Client: The target is a PIG-L family deacetylase from Bacteria.
Target sequence: MTFVVVAAHPDDETISAGGRLLCLENPTIIHVTDGAPRNMLDAAEHGLATRDDYARARRAELTAALAIAGIGMERRRAIELVDQEASFHLAELAITLAEILREIRPDVVLTHPYEGGHPDHDATAFAVHAARGLLARAGDPVPALLEFASYHDKDGTMSVFDFLPCDDCEVQTIVLSGKERELKRRMIACFVTQQKTLAQFPIELERFRPAPPYDFTQPPHAGALFYERHDFGMPSAHWRALAREALETLGLSANNNRRFV
Starting nanobody, numbered sequentially along the chain: QVQLQESGGGLVQAGGSLRLSCAASERTFSIIAMGWFRQAPGREREFLAQIELDDDRTYYAESVKDRTTISRDNAKNTVYLEMNNLNADDTGIYFCAASSNGLSLIPEVVKYWGQGTQVTVSS

Structure prediction before any mutation:
Amino acid sequence: MTFVVVAAHPDDETISAGGRLLCLENPTIIHVTDGAPRNMLDAAEHGLATRDDYARARRAELTAALAIAGIGMERRRAIELVDQEASFHLAELAITLAEILREIRPDVVLTHPYEGGHPDHDATAFAVHAARGLLARAGDPVPALLEFASYHDKDGTMSVFDFLPCDDCEVQTIVLSGKERELKRRMIACFVTQQKTLAQFPIELERFRPAPPYDFTQPPHAGALFYERHDFGMPSAHWRALAREALETLGLSANNNRRFV
Amino acid sequence: QVQLQESGGGLVQAGGSLRLSCAASERTFSIIAMGWFRQAPGREREFLAQIELDDDRTYYAESVKDRTTISRDNAKNTVYLEMNNLNADDTGIYFCAASSNGLSLIPEVVKYWGQGTQVTVSS
């Protein structure tokens, strides 16, 4: 069985699935962004003079972390969009992912839920769902789609490793063993520039489910999204307008009978 | 390849117990988890229980965890399911499953399915 993991940022695969990555058969890990935003505040805090220097640091951290999980460079693909900018490239990202999936021919794709935690997480979820729609329309094999639990807003606070409600979506909760937790701690430690962010995520469990169908032109939940409460500069309405435009460009509009998810 | 053979199904009285076994045709080091699903008529397959083969960690569906036990006999390549206090909603086909990956027994990643054994709970 062949797996593809599609993560928005260097560390997302470790946050949500780092304890279980070692057990995946024939994994390929795809990163959508380089994890280095144009806003230099984080880079400057770590003594990095340019965005390219920060991107290079993020890539080195990711390499070290994945090596601990036994995942070498031959099992990695990088799309290298700028961090926080994936939602401006939704149609191109979906096409690129469809080509990669056609090349690899995985049985299963594991990726982010649509839950409003980060604009790039939602962009990644969109692009994977859209890529599967493009494969289906072309008559190509369509991989099964699973989600790893991440984070979203719940009544003004950060809900971590819980999925938004879904009728018929059975959630599998894995309580990590002592060995799996130790492996995950070693992977987390490799992300030297991300330690403050990573401290927010527990290491005791990981959760997975089959991906539900989504309407990406609607908010993932009621109320303000987690990324709207933070300075990403992306209102939910703007993100949904970009998604609507991408669906039209791809010929996957939600208002026709050819919806593919 | 590995073949899974379920046994122990049949007719059971309400309030009774089921005891199922699943024999694997051969041991393979690529299998990391085994477990059980069921399918009621007109419904999707429902996860019941899983056991991790490296350290015997067990997981149960919330709906059945208080009356269900999964165990194994490594010497016989056999996994067991015991469920007590049965009711009519427990009627269905019970499937043994095995996975070779770390995402546990999500149906989409199950590598081997047994043929299934019918369990019928009479009122």
Structures and binding outcomes alike are computed, not measured, so however plausible they look, they remain predictions. The starting nanobody is the first reference. What does S100K/V109L/K111H do to it? All three positions are in CDR3. Ser100 hydrogen-bonds to the target's Glu25, Lys111 forms a salt bridge with that same loop residue, and Val109 rests against the target's Met1 and Phe3.

Consultant: Predicted affinity is about level, so the reference stays as it is. Lys100 only grazes the target's Cys23 and Glu25, Leu109 shifts to Val108, and His111 lies against Met1 while hydrogen-bonding to Glu25. Perhaps the polar link His111 keeps with Glu25 helps make up for the lost salt bridge.

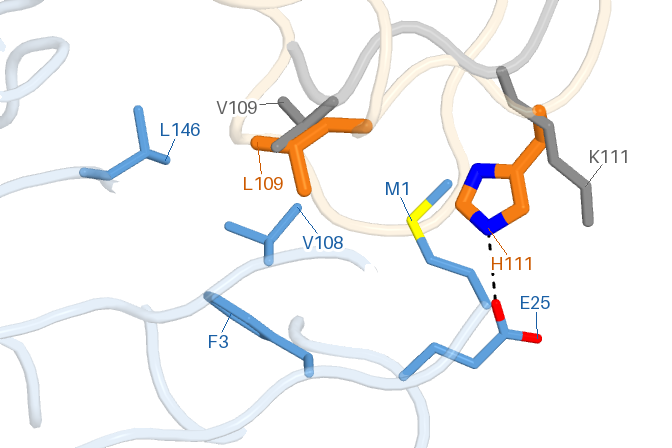
Close-up of V109L/K111H, with the old side chains gray, the new ones orange, and the target's Met1, Phe3, Glu25, Val108 and Leu146 blue. These views use one predicted model apiece and draw its polar contacts as dashes; the discussion ignores those that don't recur across predictions.

Client: Now Y59D/S100H/L105T. Tyr59, in CDR2, lies on the target's Ile174 and hydrogen-bonds to the backbone of Val175, both on a strand. Ser100 has its hydrogen bond to Glu25, and Leu105, in CDR3, lightly touches Gln172.

Consultant: This variant is far less likely to bind, by the model, and is dropped. Its placement on the target is too uncertain for new contacts to be read. One plausible problem is Asp59, which would set a charge beside greasy Ile174, but the three changes cannot be separated.

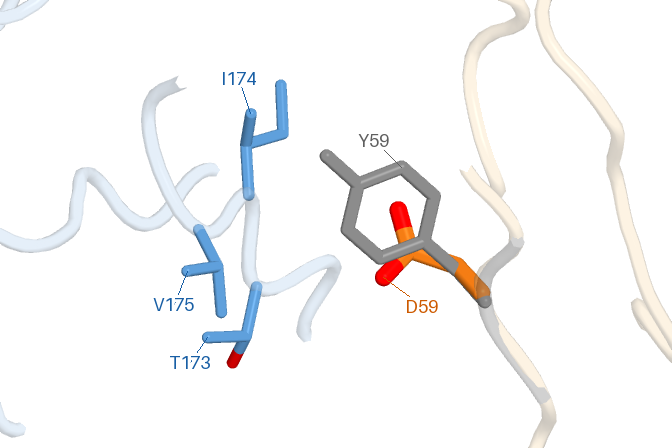
Close-up of Y59D, the variant laid onto the earlier design's pose, with the target's Thr173, Ile174 and Val175.

Client: What about two tyrosines in CDR3, S104Y/V109Y? Ser104 makes only slight contact with the target's Gln172, while Val109 sits on Met1 and Phe3.

Consultant: The pair is predicted to destabilize the complex strongly, and the reference is unchanged. The model finds no reliable position for either tyrosine. Size is the likely issue: both replace much smaller side chains, though which one does the harm is unknown.

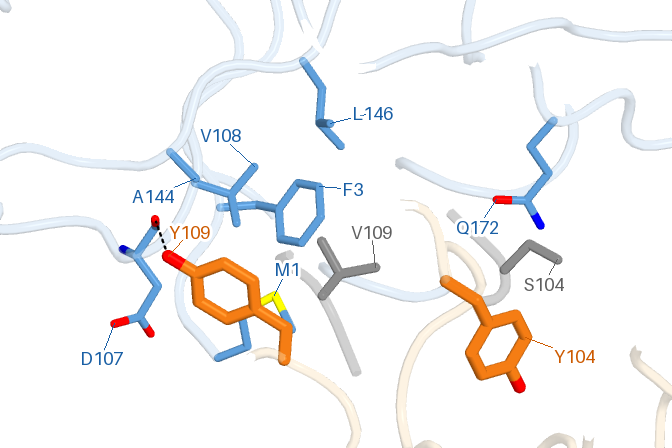
Close-up of S104Y/V109Y, with the target's Met1, Phe3, Asp107, Val108, Ala144, Leu146 and Gln172.

Client: Next is I32W/S100N/G102P. Ile32, in CDR1, rests on the target's Cys23. Ser100 hydrogen-bonds to Glu25, and the backbone of Gly102 hydrogen-bonds to Arg20, a helix residue.

Consultant: Predicted affinity is lower, so this variant is not carried forward. No new contacts can be trusted, because the predicted pose is unsure. Proline is much stiffer than glycine, which may keep the CDR3 loop from taking the shape it needs. Trp32 and Asn100 could also contribute.

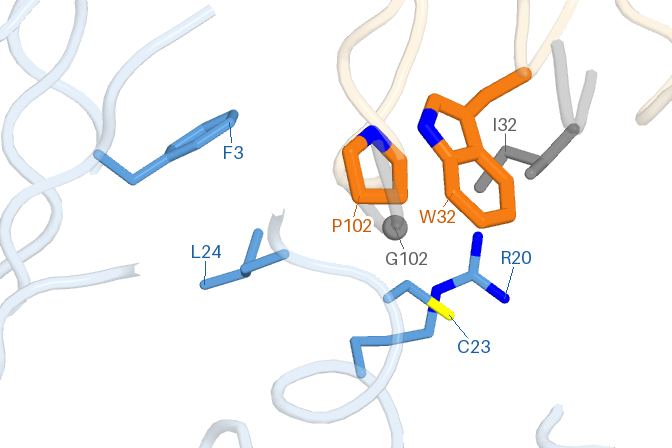
Close-up of I32W/G102P, with the target's Phe3, Arg20, Cys23 and Leu24.

Client: And Y59F/G102S/E108I? Tyr59 has its contact with Ile174 and its hydrogen bond to the backbone of Val175. Gly102 still offers its backbone to Arg20, and Glu108, in CDR3, lies against the target's Ala144.

Consultant: By the model, the complex is less stable, and the reference holds. Where the new side chains settle is unclear. Phe59 keeps the ring but has no hydroxyl to hydrogen-bond with Val175, a likely cost. Ser102 and Ile108 change at the same time, so the blame stays shared.

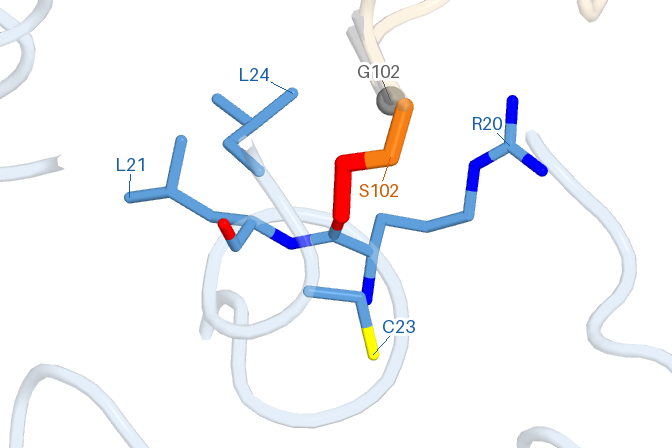
Close-up of G102S, with the target's Arg20, Leu21, Cys23 and Leu24.

Client: Consider N101L/V109A. Asn101, in CDR3, sits on the target's Phe3, and Val109 covers Met1 and Phe3.

Consultant: Predicted affinity is higher, and this variant becomes the reference. Leu101 now covers both Met1 and Phe3, while Ala109 only skims Met1 and Val108. Gly102 gains a backbone hydrogen bond to Gln172, and Leu103 leaves Leu24. A smaller residue at 109 may ease crowding, but the two changes are not tested apart.

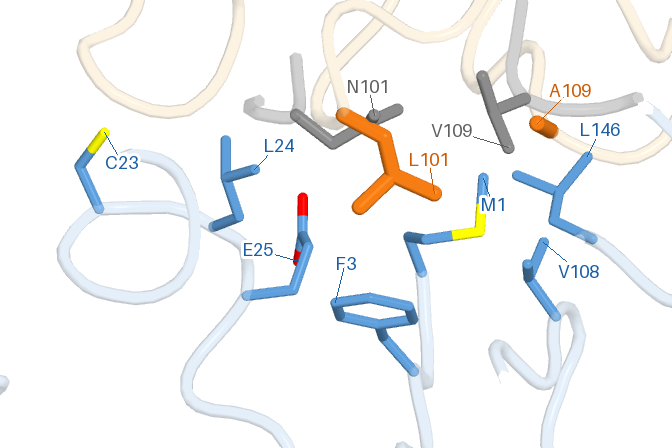
Close-up of N101L/V109A, with the target's Met1, Phe3, Cys23, Leu24, Glu25, Val108 and Leu146.

Client: On that reference, what does S100T do alone? Ser100 both hydrogen-bonds to the target's Glu25 and rests against it.

Consultant: The model puts this variant far below the reference, which stays. Thr100 keeps the hydrogen bond but loses the packing against Glu25, while Tyr59 picks up Thr173. Such small shifts do not explain so large a drop. The result does belong to this one change, however.

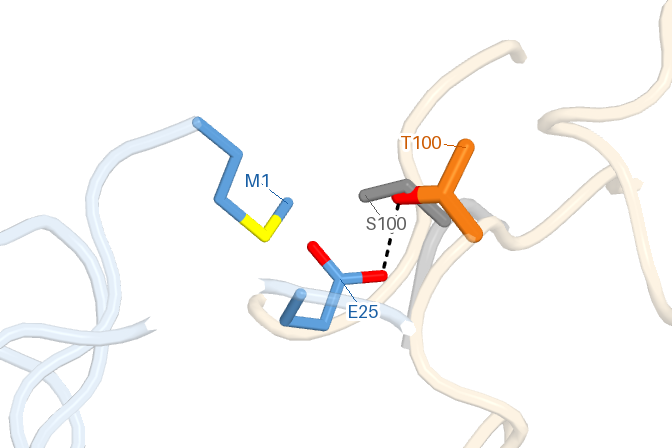
Close-up of S100T, with the target's Met1 and Glu25.

Client: Then L105D/V110I, both in CDR3. Leu105 now lies on the target's Gln172, and Val110 just brushes Met1.

Consultant: It is predicted to destabilize the complex severely, so neither change is kept. The model gives no dependable pose. Asp105 is the more drastic swap, a charge in place of a greasy side chain, and is the likelier culprit. That remains an inference, since Ile110 comes with it.

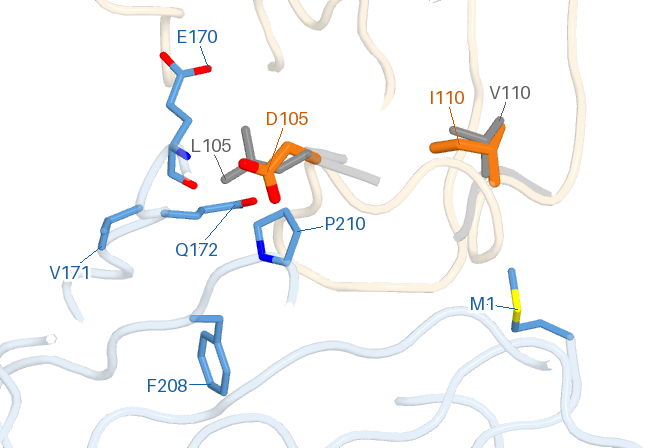
Close-up of L105D/V110I, the variant laid onto the earlier design's pose, with the target's Met1, Glu170, Val171, Gln172, Phe208 and Pro210.

Client: Now F29S/L53W/L101N, which returns position 101 to its starting residue. Phe29, in CDR1, and Leu53, in CDR2, have no lasting contact with the target. Leu101 covers Met1 and Phe3.

Consultant: This variant is more likely to bind, by the model, and is the new reference, with Ala109 retained. Ser29 and Trp53 still do not touch the target steadily. Asn101 sits on Phe3, and its backbone hydrogen-bonds to Arg20. Elsewhere, Tyr59 reaches Gln172, Leu105 reaches Arg209 and Ile106 reaches Val108. This broader contact may be the reason, but no single change can claim it.

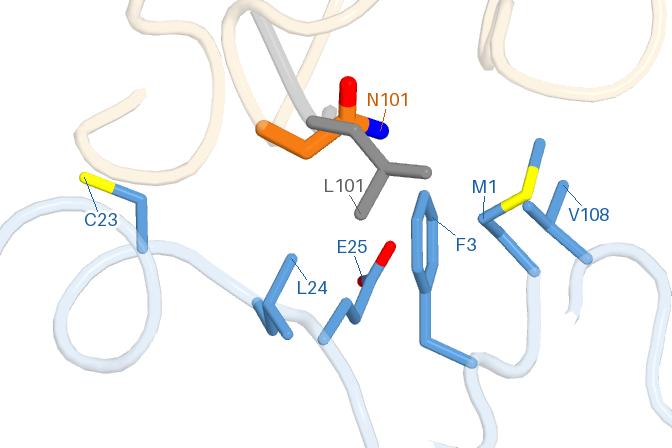
Close-up of L101N, with the target's Met1, Phe3, Cys23, Leu24, Glu25 and Val108.

Client: How does S100N/G102A/I106Q compare? Ser100 hydrogen-bonds to Glu25, and the backbone of Gly102 to Gln172. Ile106, in CDR3, nestles among the target's Val108, Leu146 and Pro210.

Consultant: Predicted affinity is much lower, and the reference does not move. The new contacts cannot be resolved. Gln106 would bring a polar side chain to a greasy patch, a probable mismatch, although Asn100 and Ala102 may add to the loss.

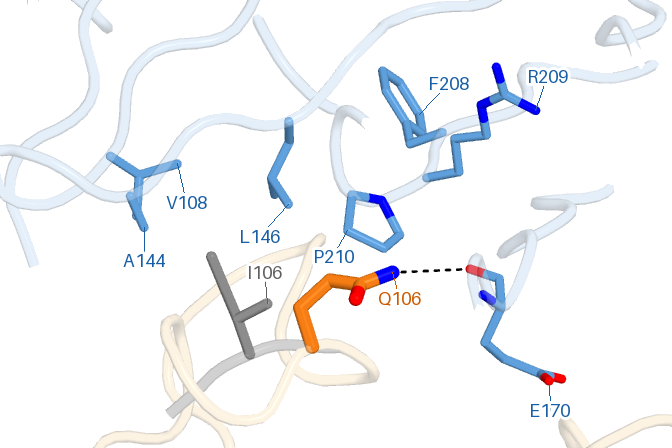
Close-up of I106Q, with the target's Val108, Ala144, Leu146, Glu170, Phe208, Arg209 and Pro210.

Client: Take R57S/S100T/L105T. Arg57, in CDR2, pairs with the target's Glu180 in a salt bridge and hydrogen-bonds to the backbone of Val175, despite lying near the like-charged Arg20. Ser100 holds Glu25, and Leu105 covers Gln172, Arg209 and Pro210.

Consultant: The model expects a far weaker complex, and all three changes are set aside. It cannot place the variant with confidence. Ser57 has no charge to pair with Glu180, which probably hurts. Thr100 is already costly alone, so the loss cannot be assigned to position 57.

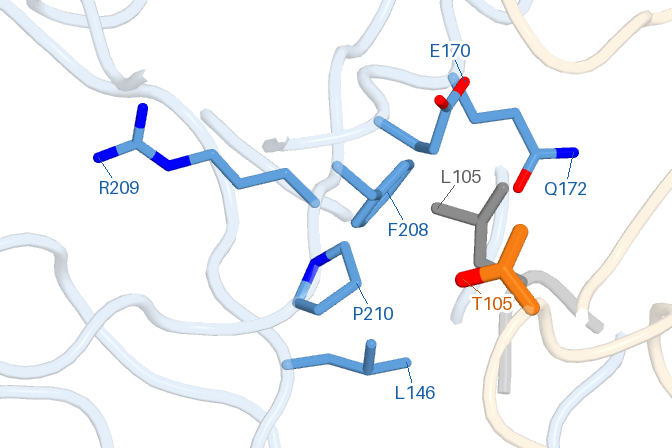
Close-up of L105T, the variant laid onto the earlier design's pose, with the target's Leu146, Glu170, Gln172, Phe208, Arg209 and Pro210.

Client: And Y59L/L105D/I106P? Tyr59 spans the target's Gln172, Thr173 and Ile174. Leu105 covers Gln172, Arg209 and Pro210, and Ile106 fills in against Val108, Leu146 and Pro210.

Consultant: Binding is predicted to suffer badly, so the reference remains. Again the pose is too doubtful to yield contacts. Asp105 likely gives up greasy contact with Pro210, but Leu59 and Pro106 disturb neighboring contacts too, and the three effects are tangled.

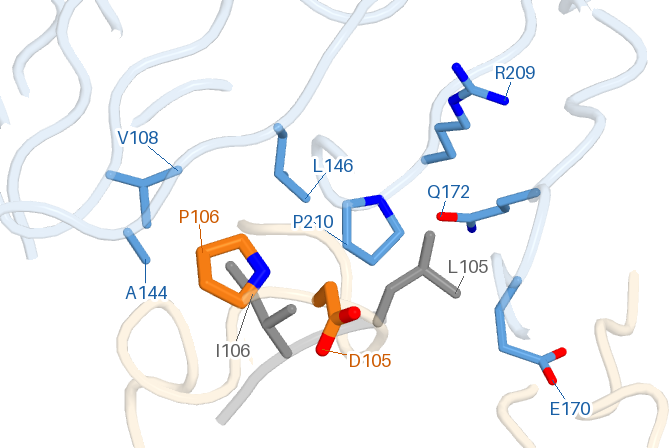
Close-up of L105D/I106P, the variant laid onto the earlier design's pose, with the target's Val108, Ala144, Leu146, Glu170, Gln172, Arg209 and Pro210.

Client: What if Leu105 alone is changed, as L105F? Its contacts are still Gln172, Arg209 and Pro210.

Consultant: This change is predicted to stabilize the complex, and it joins the reference. Phe105 gives up Arg209 and Pro210, keeps Gln172 and gains Ile174. The backbone of Tyr60 now hydrogen-bonds to Gln172, while Glu62 comes near the like-charged Glu170. Three contacts go: Tyr59 with Gln172, and the backbone hydrogen bonds of Asn101 to Arg20 and Gly102 to Gln172. A larger, aromatic surface against Ile174 is the likely benefit.

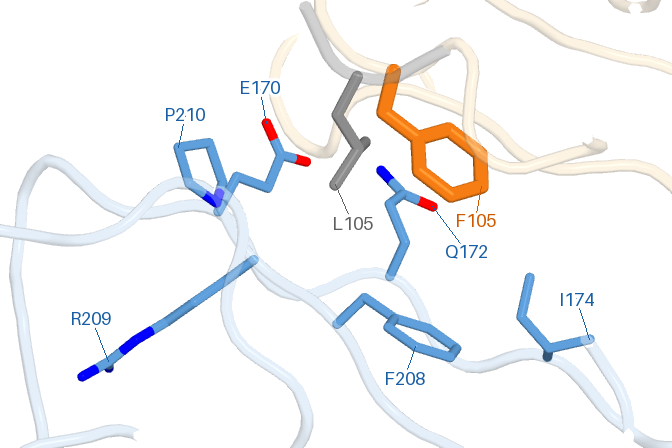
Close-up of L105F, with the target's Glu170, Gln172, Ile174, Phe208, Arg209 and Pro210.

Client: Next, L103N/K111G in CDR3. Leu103 touches the target's Phe3, Arg20 and Phe208, and Lys111 has its salt bridge with Glu25.

Consultant: The variant falls far behind the reference in predicted affinity and is not adopted. No firm pose emerges. Together the changes remove a greasy contact and a charge, and the replacements supply neither. How the loss divides between them is unknown.

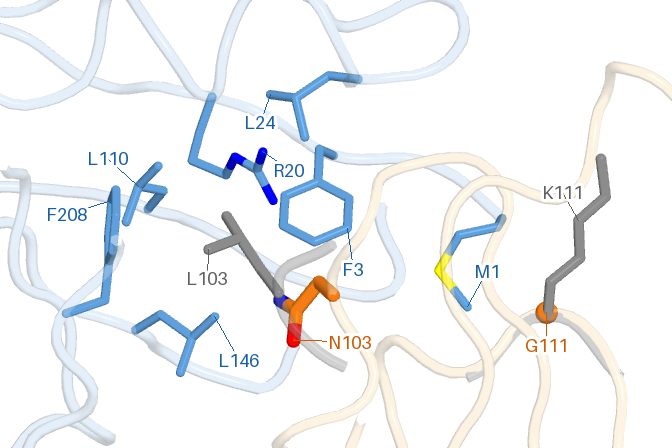
Close-up of L103N/K111G, the variant laid onto the earlier design's pose, with the target's Met1, Phe3, Arg20, Leu24, Leu110, Leu146 and Phe208.

Client: Consider N101S/E108A/A109V, which restores the starting valine at 109. Asn101 sits on Phe3, Glu108 on Ala144, and Ala109 lightly touches Met1, Phe3 and Val108.

Consultant: It is much less likely to bind, by the model, so Ala109 stays in the reference. Ser101 and Val109 both rest on Phe3, while Ala108 has only faint contact with Met1, Val108 and Ala144. Gln50 and the backbone of Phe105 gain hydrogen bonds to Gln172, and Arg57 gains Ser177. Tyr60 loses its hydrogen bond to Gln172, Glu62 moves away from Glu170, and Leu103 leaves Arg20. These mixed shifts do not account for the size of the drop.

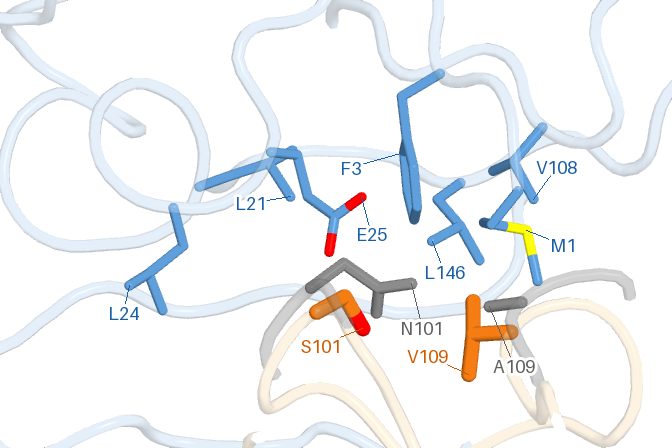
Close-up of N101S/A109V, with the target's Met1, Phe3, Leu21, Leu24, Glu25, Val108 and Leu146.

Client: And R57F, on its own? Arg57 has its salt bridge with Glu180 and its hydrogen bond to the backbone of Val175, with Arg20 close by.

Consultant: Predicted affinity drops sharply, and the reference keeps Arg57. The model is not sure how this variant sits. Phe57 cannot pair with Glu180's charge, which is the likely reason, and here no other change shares the blame.

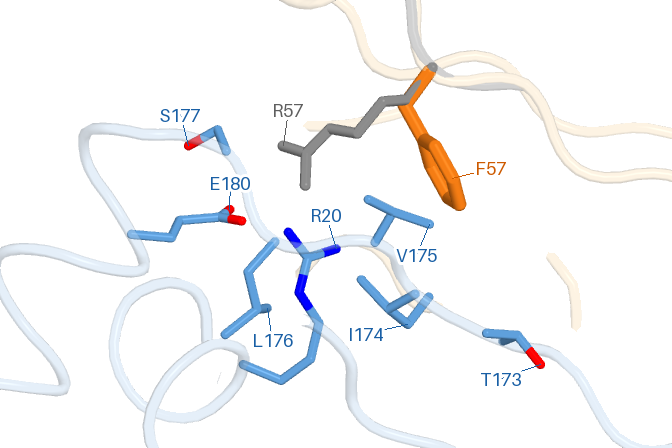
Close-up of R57F, the variant laid onto the earlier design's pose, with the target's Arg20, Thr173, Ile174, Val175, Leu176, Ser177 and Glu180.

Client: Which design ends up as the overall best?

Consultant: The reference after L105F, which differs from the start by F29S/L53W/L105F/V109A. Its predicted affinity is far higher than the starting nanobody's.
Final sequence: QVQLQESGGGLVQAGGSLRLSCAASERTSSIIAMGWFRQAPGREREFLAQIEWDDDRTYYAESVKDRTTISRDNAKNTVYLEMNNLNADDTGIYFCAASSNGLSFIPEAVKYWGQGTQVTVSS

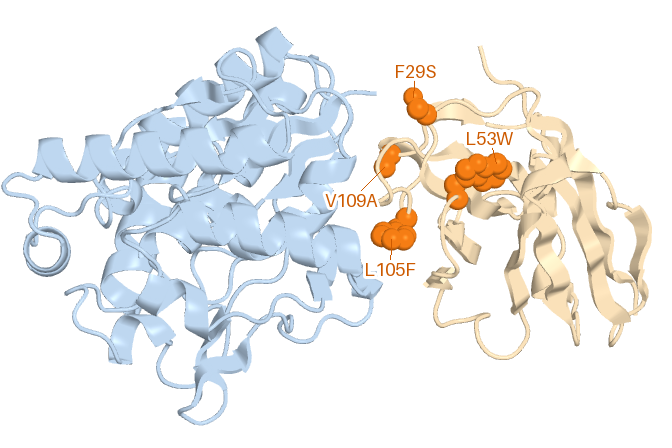
The whole final complex, with the target pale blue, the binder pale orange, and the side chains that differ from the start shown as orange spheres.

Client: So what does this target want from a binder?

Consultant: The predictions favor a CDR3 that is greasy at its center and polar toward Glu25. Position 105 gives the clearest gain: aromatic Phe improves on Leu by itself, while Asp and Thr appear only in variants that fare badly. Leu103 and Ile106 suit the greasy surface around Phe3, Phe208, Val108, Leu146 and Pro210. Polar replacements there coincide with large losses, always alongside other changes.

In CDR2, position 57 wants a positive charge for Glu180, as the loss with Phe alone suggests. Tyr59 is best kept, since Asp, Phe and Leu all occur in weaker variants, though never alone.

Near Glu25, Ser100 is worth keeping: Thr alone is costly, for reasons the contacts do not show, although Lys is tolerated in one combination. Lys111 offers a salt bridge, and His may substitute. Gly102 is best left alone, as Pro, Ser and Ala all coincide with losses.

Position 109 seems to favor a small side chain, with Ala in the gains and Tyr in a large loss. Position 101 is less settled, because Leu and Asn each arrive with an improvement. Ser29 and Trp53 come with a gain but touch nothing steadily, so their value is unproven. Above all, avoid charge or excess bulk in the middle of CDR3, and avoid losing the positive charge at 57.